The target is a dTTP/UTP pyrophosphatase from an unclassified member of the Caldilineaceae, and the sequence may cover just one domain of it.

Target sequence: MNTPPMTSDTTSRGGILVLASASPRRQAFLRALGLPVHLHPANVDESPLPNETPDCMTLRLASLKAETARRDLPSEPPAEPALLLGLDTTVVHAGDILGKPKDTLEAESFLRRLRTGPHEVCTGYCLINLQTGRRRTGVHVSRLTMRNYTDAEIDRYVQIGDPFDKAGGYALQDRDFNPVARLDGCAASVMGMPVHDLLHLLRDEAGWPVSRDFGAVCVRLTGRACCQTS

The site is a helical stretch near the C-terminus, together with the loop that follows it and a second loop nearby. The binder is a 119-residue nanobody, numbered sequentially rather than by an antibody scheme.

Starting binder: QVQLQESGGGLVQAGGSLRLSCAASGTTISRYGMGWYRQAPGKQREWVAGIDTGGKTAYADFVKGRFTISRDNAKNTVFLQMNSLKPEDTAVYYCNRLGLDDLDDSAPWGKGTQVTVSS

This is the structural model for those sequences.
Amino acid sequence: MNTPPMTSDTTSRGGILVLASASPRRQAFLRALGLPVHLHPANVDESPLPNETPDCMTLRLASLKAETARRDLPSEPPAEPALLLGLDTTVVHAGDILGKPKDTLEAESFLRRLRTGPHEVCTGYCLINLQTGRRRTGVHVSRLTMRNYTDAEIDRYVQIGDPFDKAGGYALQDRDFNPVARLDGCAASVMGMPVHDLLHLLRDEAGWPVSRDFGAVCVRLTGRACCQTS
Amino acid sequence: QVQLQESGGGLVQAGGSLRLSCAASGTTISRYGMGWYRQAPGKQREWVAGIDTGGKTAYADFVKGRFTISRDNAKNTVFLQMNSLKPEDTAVYYCNRLGLDDLDDSAPWGKGTQVTVSS
């Protein structure tokens, strides 16, 4: 694909994408796609509401992050296309939300629980068109099945890995543990960025072209075939 | 300890071919998507090609149609067949697990293998 001249800001594309997230993984995906990303992380209360379903929570939190970041931006519509993206990723097993484990015992409990049956990873998104105020939202769900890893593998991972900053207590791409046996869905979405859905929204809202082979980005960044090109 | 050993580089004229190999020890690469990267002097390392655990391949635009990645899991080895080489392909070539380069789980890089394409 031919890209505009070398600037990485609005003059090359005629717009910007504001990311309301500090996630290094989300940043890496957007930059690998060549998108004009500007960071504006939003701190929000991520507590579930009473009786809230996981898909409703992920959508609400993605929307709240986008709206919180929006408050810091100029209120006048920009002359060039400008989009604001909020995201949230949630791990769900047997209807329960598995957040970040608070300690070693909870991390081990999550990992023992997750090998007993399939679980879901939900990534919600909210895209706000800053020129028009229009909001586009959705939730991408992937279904995962773990390897039958041993208690010894769990103990080692918890001791030398870093489960405590990850929902569900694991990373899809942990180099040594490598806990996922089967993934039905989108590896990029499990890592926090539903690339296929996002690219179509960006085209719809800002006229940015959808990459002809965004699947190469998925293989490069996730080590797995893109769910939309299998 | 995990070691990745790249080989097969050398000096070749433009239009020529080389076949790179990456032999792994201390790990079983069949569990991972594997890739080739390159770094020219004064430039950042860039992804060239990738192959997932199921054998599906992907290529950077600047090498598509000229390079072919493959794997031999029995030999614990990944290959890069490079055809129609151009002077701009001159770089040190490395193999590694596919993934986000700036994640907290960075892998050690090997010494790489120098590819030099003349004229």

At the outset, binder Trp47, Ala58 and Leu98 cover the helix around target Ala216, Val219 and Arg220. Binder Asp52 and Lys56 meet the following loop at Ala225, while Tyr32 and Arg97 lie against target Arg175. All structures and binding changes described here are computational predictions, not experimental observations. Substitutions are in the binder, and each mutant is compared with the parent, the best design up to that point.

Y32N is predicted to render the binder more potent. Tyr32 in CDR1 lies against target Arg175 and hydrogen-bonds to its backbone. Asparagine keeps that bond without the ring, and neighboring binder Arg31 gains contact with target Arg147. A compact polar group may let the loop settle closer. This mutant becomes the parent.

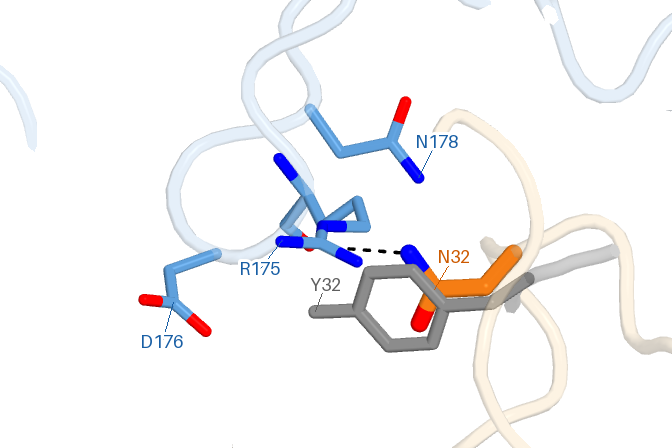
Y32N beside target Arg175, Asp176 and Asn178, with the old side chain gray, the new one orange and target residues blue. Here and below, any dashes link polar atoms that lie close in one sampled model; the discussion ignores those that don't recur across predictions.

With N32K, G33L and D102V, affinity will probably fall sharply. The mutant cannot be placed on the target with confidence. In the parent, Asn32 bonds to the backbone of target Arg175, Gly33 grazes Gly223 and Asp102 has no steady partner. Lysine near an arginine, or leucine where there was no side chain, could each be responsible.

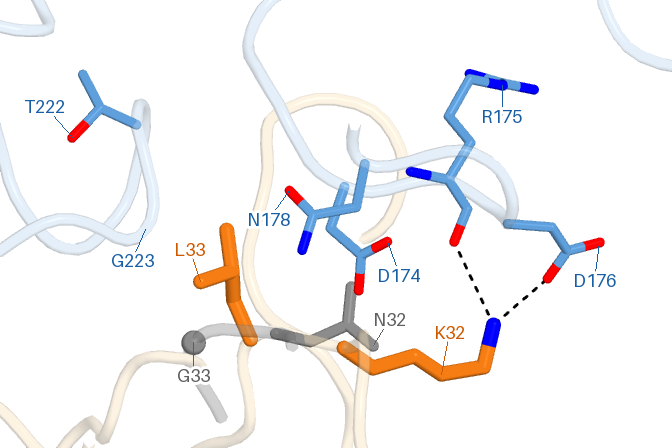
N32K and G33L near target Arg175, Asp176 and Gly223.

When G50R and D52P are applied, binding is expected to weaken greatly. No reliable binding mode emerges. In the parent's CDR2, Gly50 skims target Val219, while Asp52 rests on Arg224 and bonds to the backbone of Ala225. Arginine may crowd the helix, and proline cannot supply aspartate's polar side chain.

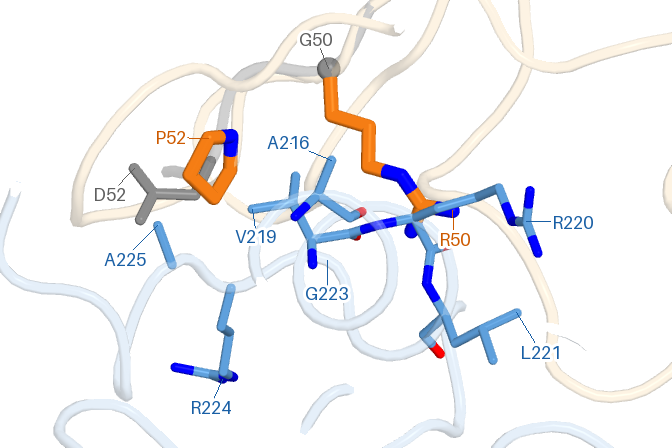
G50R and D52P laid onto the parent's pose, near target Val219, Arg224 and Ala225.

L100F with D102Q renders the binder less potent in the prediction. Leu100 in CDR3 only brushes target Arg175 and Leu221 in this parent, whereas phenylalanine lies against Arg25, Ala28, Phe29, Met191 and Leu221. Gln102 makes a glancing contact with Arg175. The added hydrophobic contact brings no net benefit, and the contacts do not reveal why.

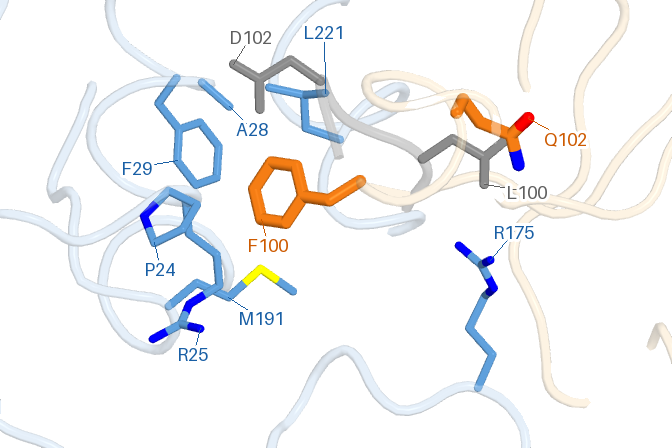
L100F and D102Q with target Arg25, Ala28, Phe29, Arg175, Met191 and Leu221.

In the event of D52F, predicted affinity drops steeply. The model finds no convincing complex. This lone substitution replaces the carboxylate beside target Arg224 and the Ala225 backbone with a large nonpolar ring, which suggests that the spot needs a small polar or acidic side chain.

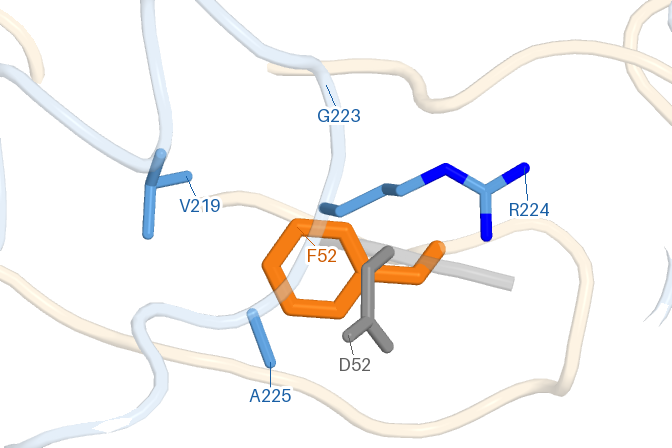
D52F beside target Gly223, Arg224 and Ala225.

When Y59F and L98W are applied, the modelled interaction becomes far weaker. The binder's placement is uncertain. The parent's Tyr59 hardly reaches target Ala216, but Leu98 sits against Val219 and Gly223. An oversized tryptophan there is the likelier cause, although neither substitution is tested alone.

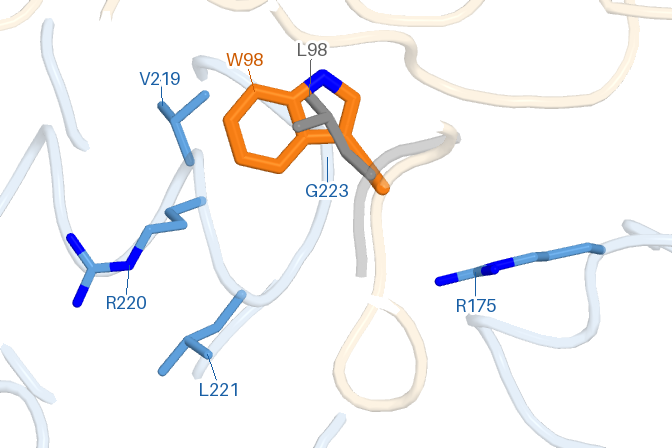
L98W near target Val219, Arg220 and Gly223.

G50P, K56E and L100P together are predicted to make the binder much less potent. It adopts a different pose: position 50 moves from target Val219 to Pro24, position 56 from Ala225 to Pro24 and Ala28, and position 100 to Lys166. Two backbone constraints and a charge reversal may be more than the original fit can absorb.

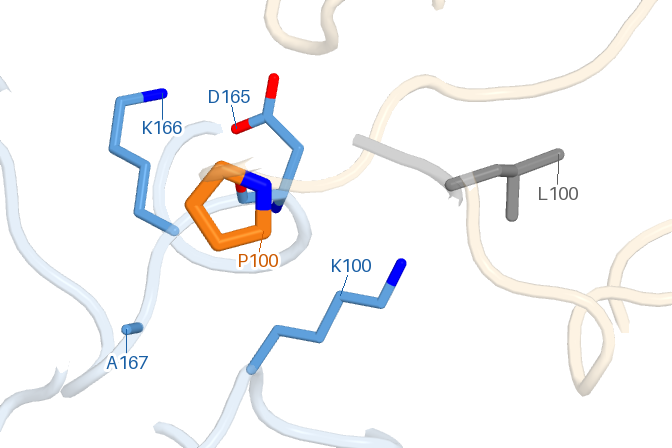
L100P with the parent laid onto the new pose, near target Asp165, Lys166 and Ala167.

With T53S and G99P, affinity will probably increase. Gly99 contributes a backbone hydrogen bond to target Arg220. Proline instead nestles against Gln173, Leu221 and Thr222 and bonds through its backbone to Arg175, while binder Leu100 takes over the Arg220 bond. Position 53 has no steady contact either way, so proline is the likelier contributor, perhaps by filling space and stiffening CDR3. Both substitutions pass into the new parent.

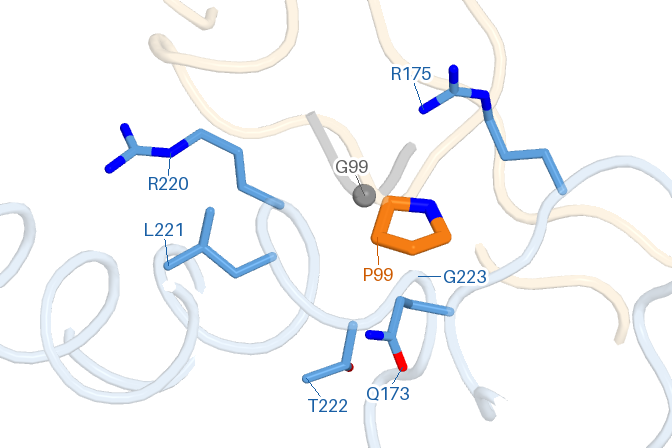
G99P among target Gln173, Arg175, Arg220, Leu221 and Thr222.

When D102E and L103W are applied, predicted binding stays about the same. Glutamate, one carbon longer than aspartate, reaches target Arg220 and forms a salt bridge. Leu103 rests on target Arg31, whereas tryptophan only skims it and Ala28. The new ion pair yields no net gain, and the parent is kept.

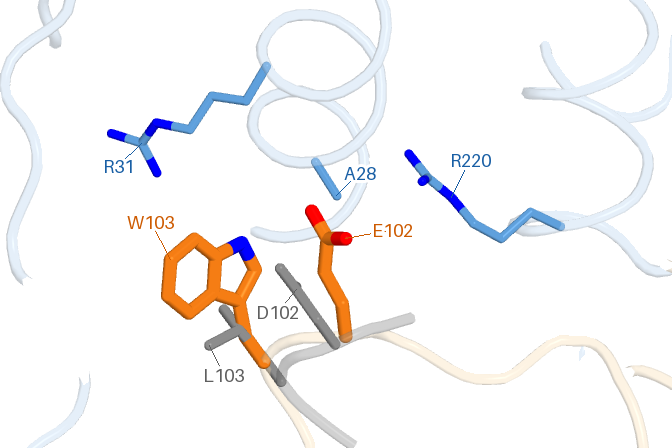
D102E and L103W with target Ala28, Arg31 and Arg220.

L103W alone is predicted to leave the binder neither more nor less potent. The indole keeps leucine's contact with target Arg31 and adds Thr3. This position appears to tolerate extra bulk without rewarding it.

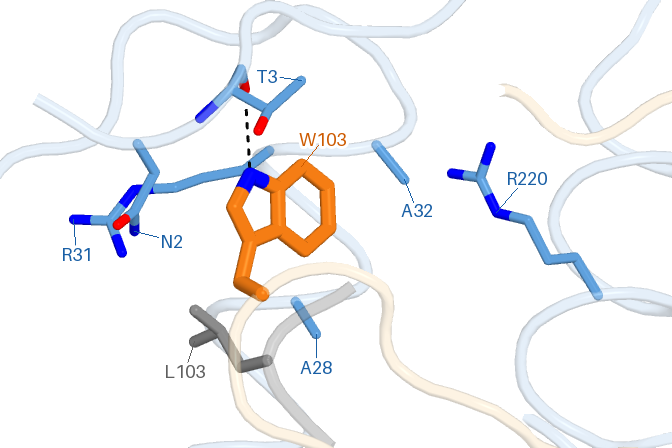
L103W near target Thr3, Ala28 and Arg31.

In the event of R97Y and L103D, affinity will probably decrease greatly. Arg97 in CDR3 forms a salt bridge with target Asp176 and, despite the like charge, lies along Arg175 and bonds to its backbone. Tyrosine retains only the side-by-side contact. Asp103 loses touch with target Arg31, and the backbone bonds of binder Pro99 and Leu100 disappear, suggesting that the whole loop loosens.

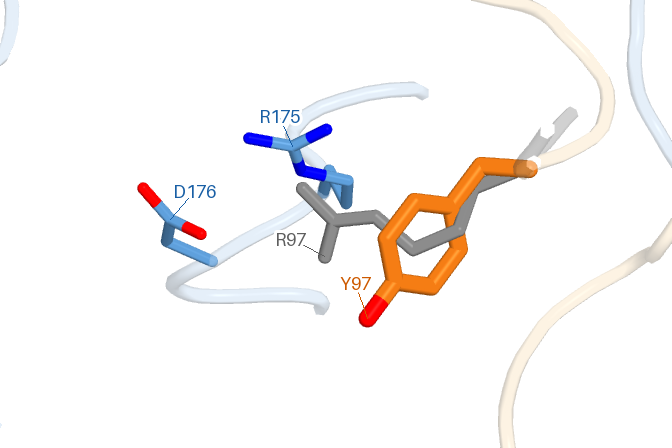
R97Y beside target Arg175 and Asp176.

When T57S, D102E and L103W are applied, binding is expected to strengthen. Ser57 keeps threonine's backbone bond to target Gln228, Glu102 pairs with Arg220, and Trp103 rests on Ala28. Binder Leu98 loses its contact with Arg220, and Leu100 its backbone bond there. The other two substitutions are neutral without T57S, so serine seems to tip the balance, though its contacts do not explain how. All three are carried forward in the new parent.

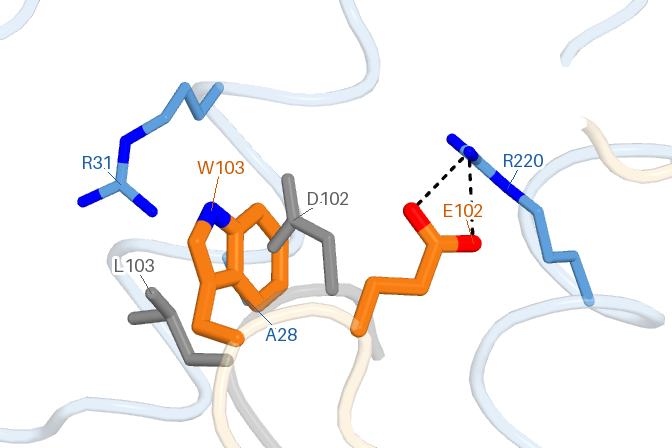
D102E and L103W in the mutant that also carries T57S, with target Ala28, Arg31 and Arg220.

N32M with E102Y renders the modelled binder less potent. Methionine loses the bond to the target Arg175 backbone, and binder Arg31 loses its own to Asn178. Tyrosine trades the Arg220 salt bridge for contact with Met1 and Leu221, while Trp103 picks up Arg25. The added surface contact apparently does not repay the lost polar interactions.

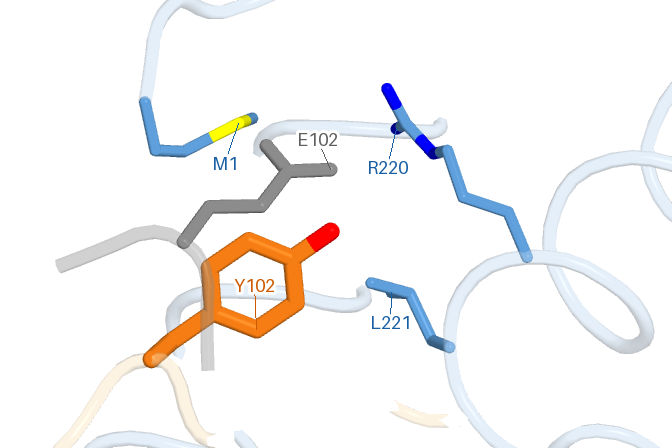
E102Y with the parent laid onto the new pose, near target Met1, Arg220 and Leu221.

With R31W, L98A and L100M, affinity will probably decrease. Tryptophan removes a positive charge beside target Arg147, keeps the backbone bond to Asn178 and adds contact with Ala181. Met100 remains as loosely engaged as leucine. Alanine, however, is too short to cover Val219, a plausible source of the loss.

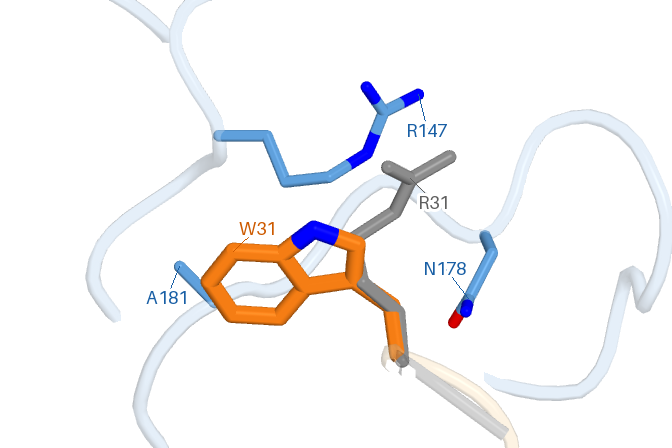
R31W beside target Arg147, Asn178 and Ala181.

When R97I and L100W are applied, predicted binding weakens severely. Isoleucine still lies against target Arg175 but can neither bond to its backbone through the side chain nor pair with Asp176. Binder Pro99 also loses its bond to Arg175. Trp100 gains a backbone bond to Arg220, which does not seem to compensate.

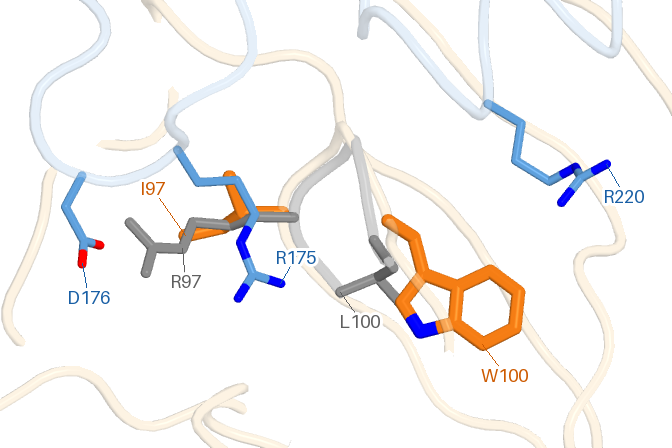
R97I and L100W near target Arg175, Asp176 and Arg220.

R97K is predicted to leave potency about where it is. Lysine gives up the bond to the target Arg175 backbone but keeps the contact with that residue and the Asp176 salt bridge, and binder Trp103 gains contact with Arg25. This points to the positive charge as the important feature at 97. The parent retains arginine.

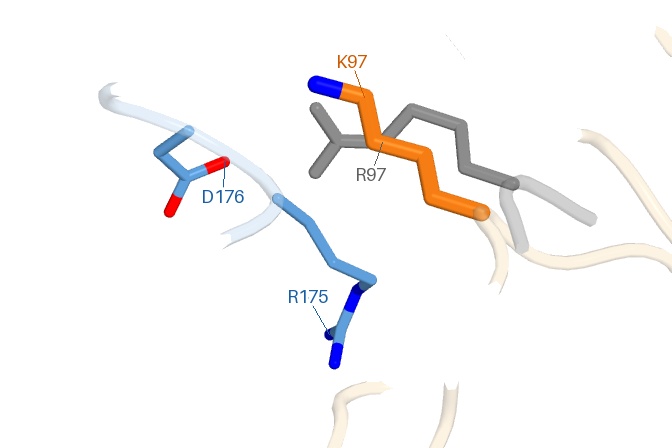
R97K beside target Arg175 and Asp176.

In the event of G50V, R97L and P99R, computed affinity falls a long way. The binder shifts to another pose, with Val50 against target Gly215, Val219 and Ala225. Leu97 and Arg99 merely graze Arg220, and their predecessors' contacts around Arg175 and Asp176 are gone. Losing both CDR3 anchors probably contributes, as may the added bulk at 50.

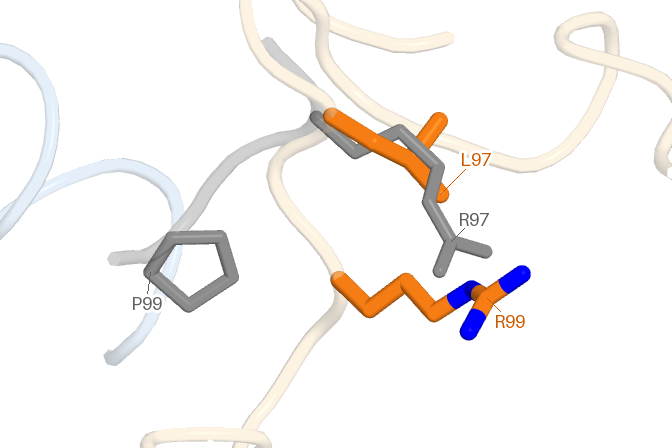
P99R and R97L with the parent laid onto the new pose, where no target residue is close enough to be drawn.

The best design overall carries Y32N, T53S, T57S, G99P, D102E and L103W. It is predicted to bind far better than the starting nanobody, with a confidently modelled interface.

Final binder: QVQLQESGGGLVQAGGSLRLSCAASGTTISRNGMGWYRQAPGKQREWVAGIDSGGKSAYADFVKGRFTISRDNAKNTVFLQMNSLKPEDTAVYYCNRLPLDEWDDSAPWGKGTQVTVSS

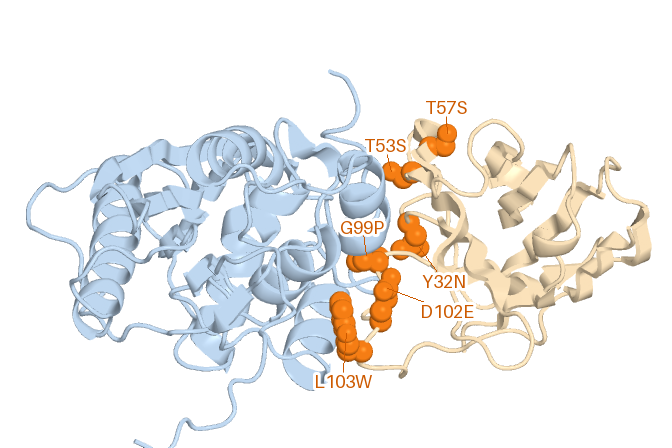
The whole final complex, with the target pale blue, the binder pale orange and the side chains that differ from the start as orange spheres.

Against this target, the predictions favor a close fit to the helix, held by polar anchors on the adjoining loops. Binder Trp47, Ala58 and a medium-sized Leu98 cover target Ala216, Val219 and Arg220, with Pro99 tucked against Leu221 and Thr222. The Arg175 loop suits a compact hydrogen-bonding residue such as asparagine at binder position 32, and arginine or lysine at 97 to pair with Asp176. The Arg224 loop favors aspartate at 52, with Ser57 bonding to Gln228 through its backbone. Framework Asp61 and Lys64 add salt bridges to target Arg212 and Asp213. Glu102 pairs with Arg220 without a clear benefit of its own, and position 103 accepts leucine or tryptophan.

The predictions most directly disfavor a bulky nonpolar residue at 52. On the weaker evidence of combined substitutions, they also argue against removing the charge at 97, replacing the glycines at 33 and 50, making 98 much larger or smaller, and adding bulk at 100 merely to gain contact.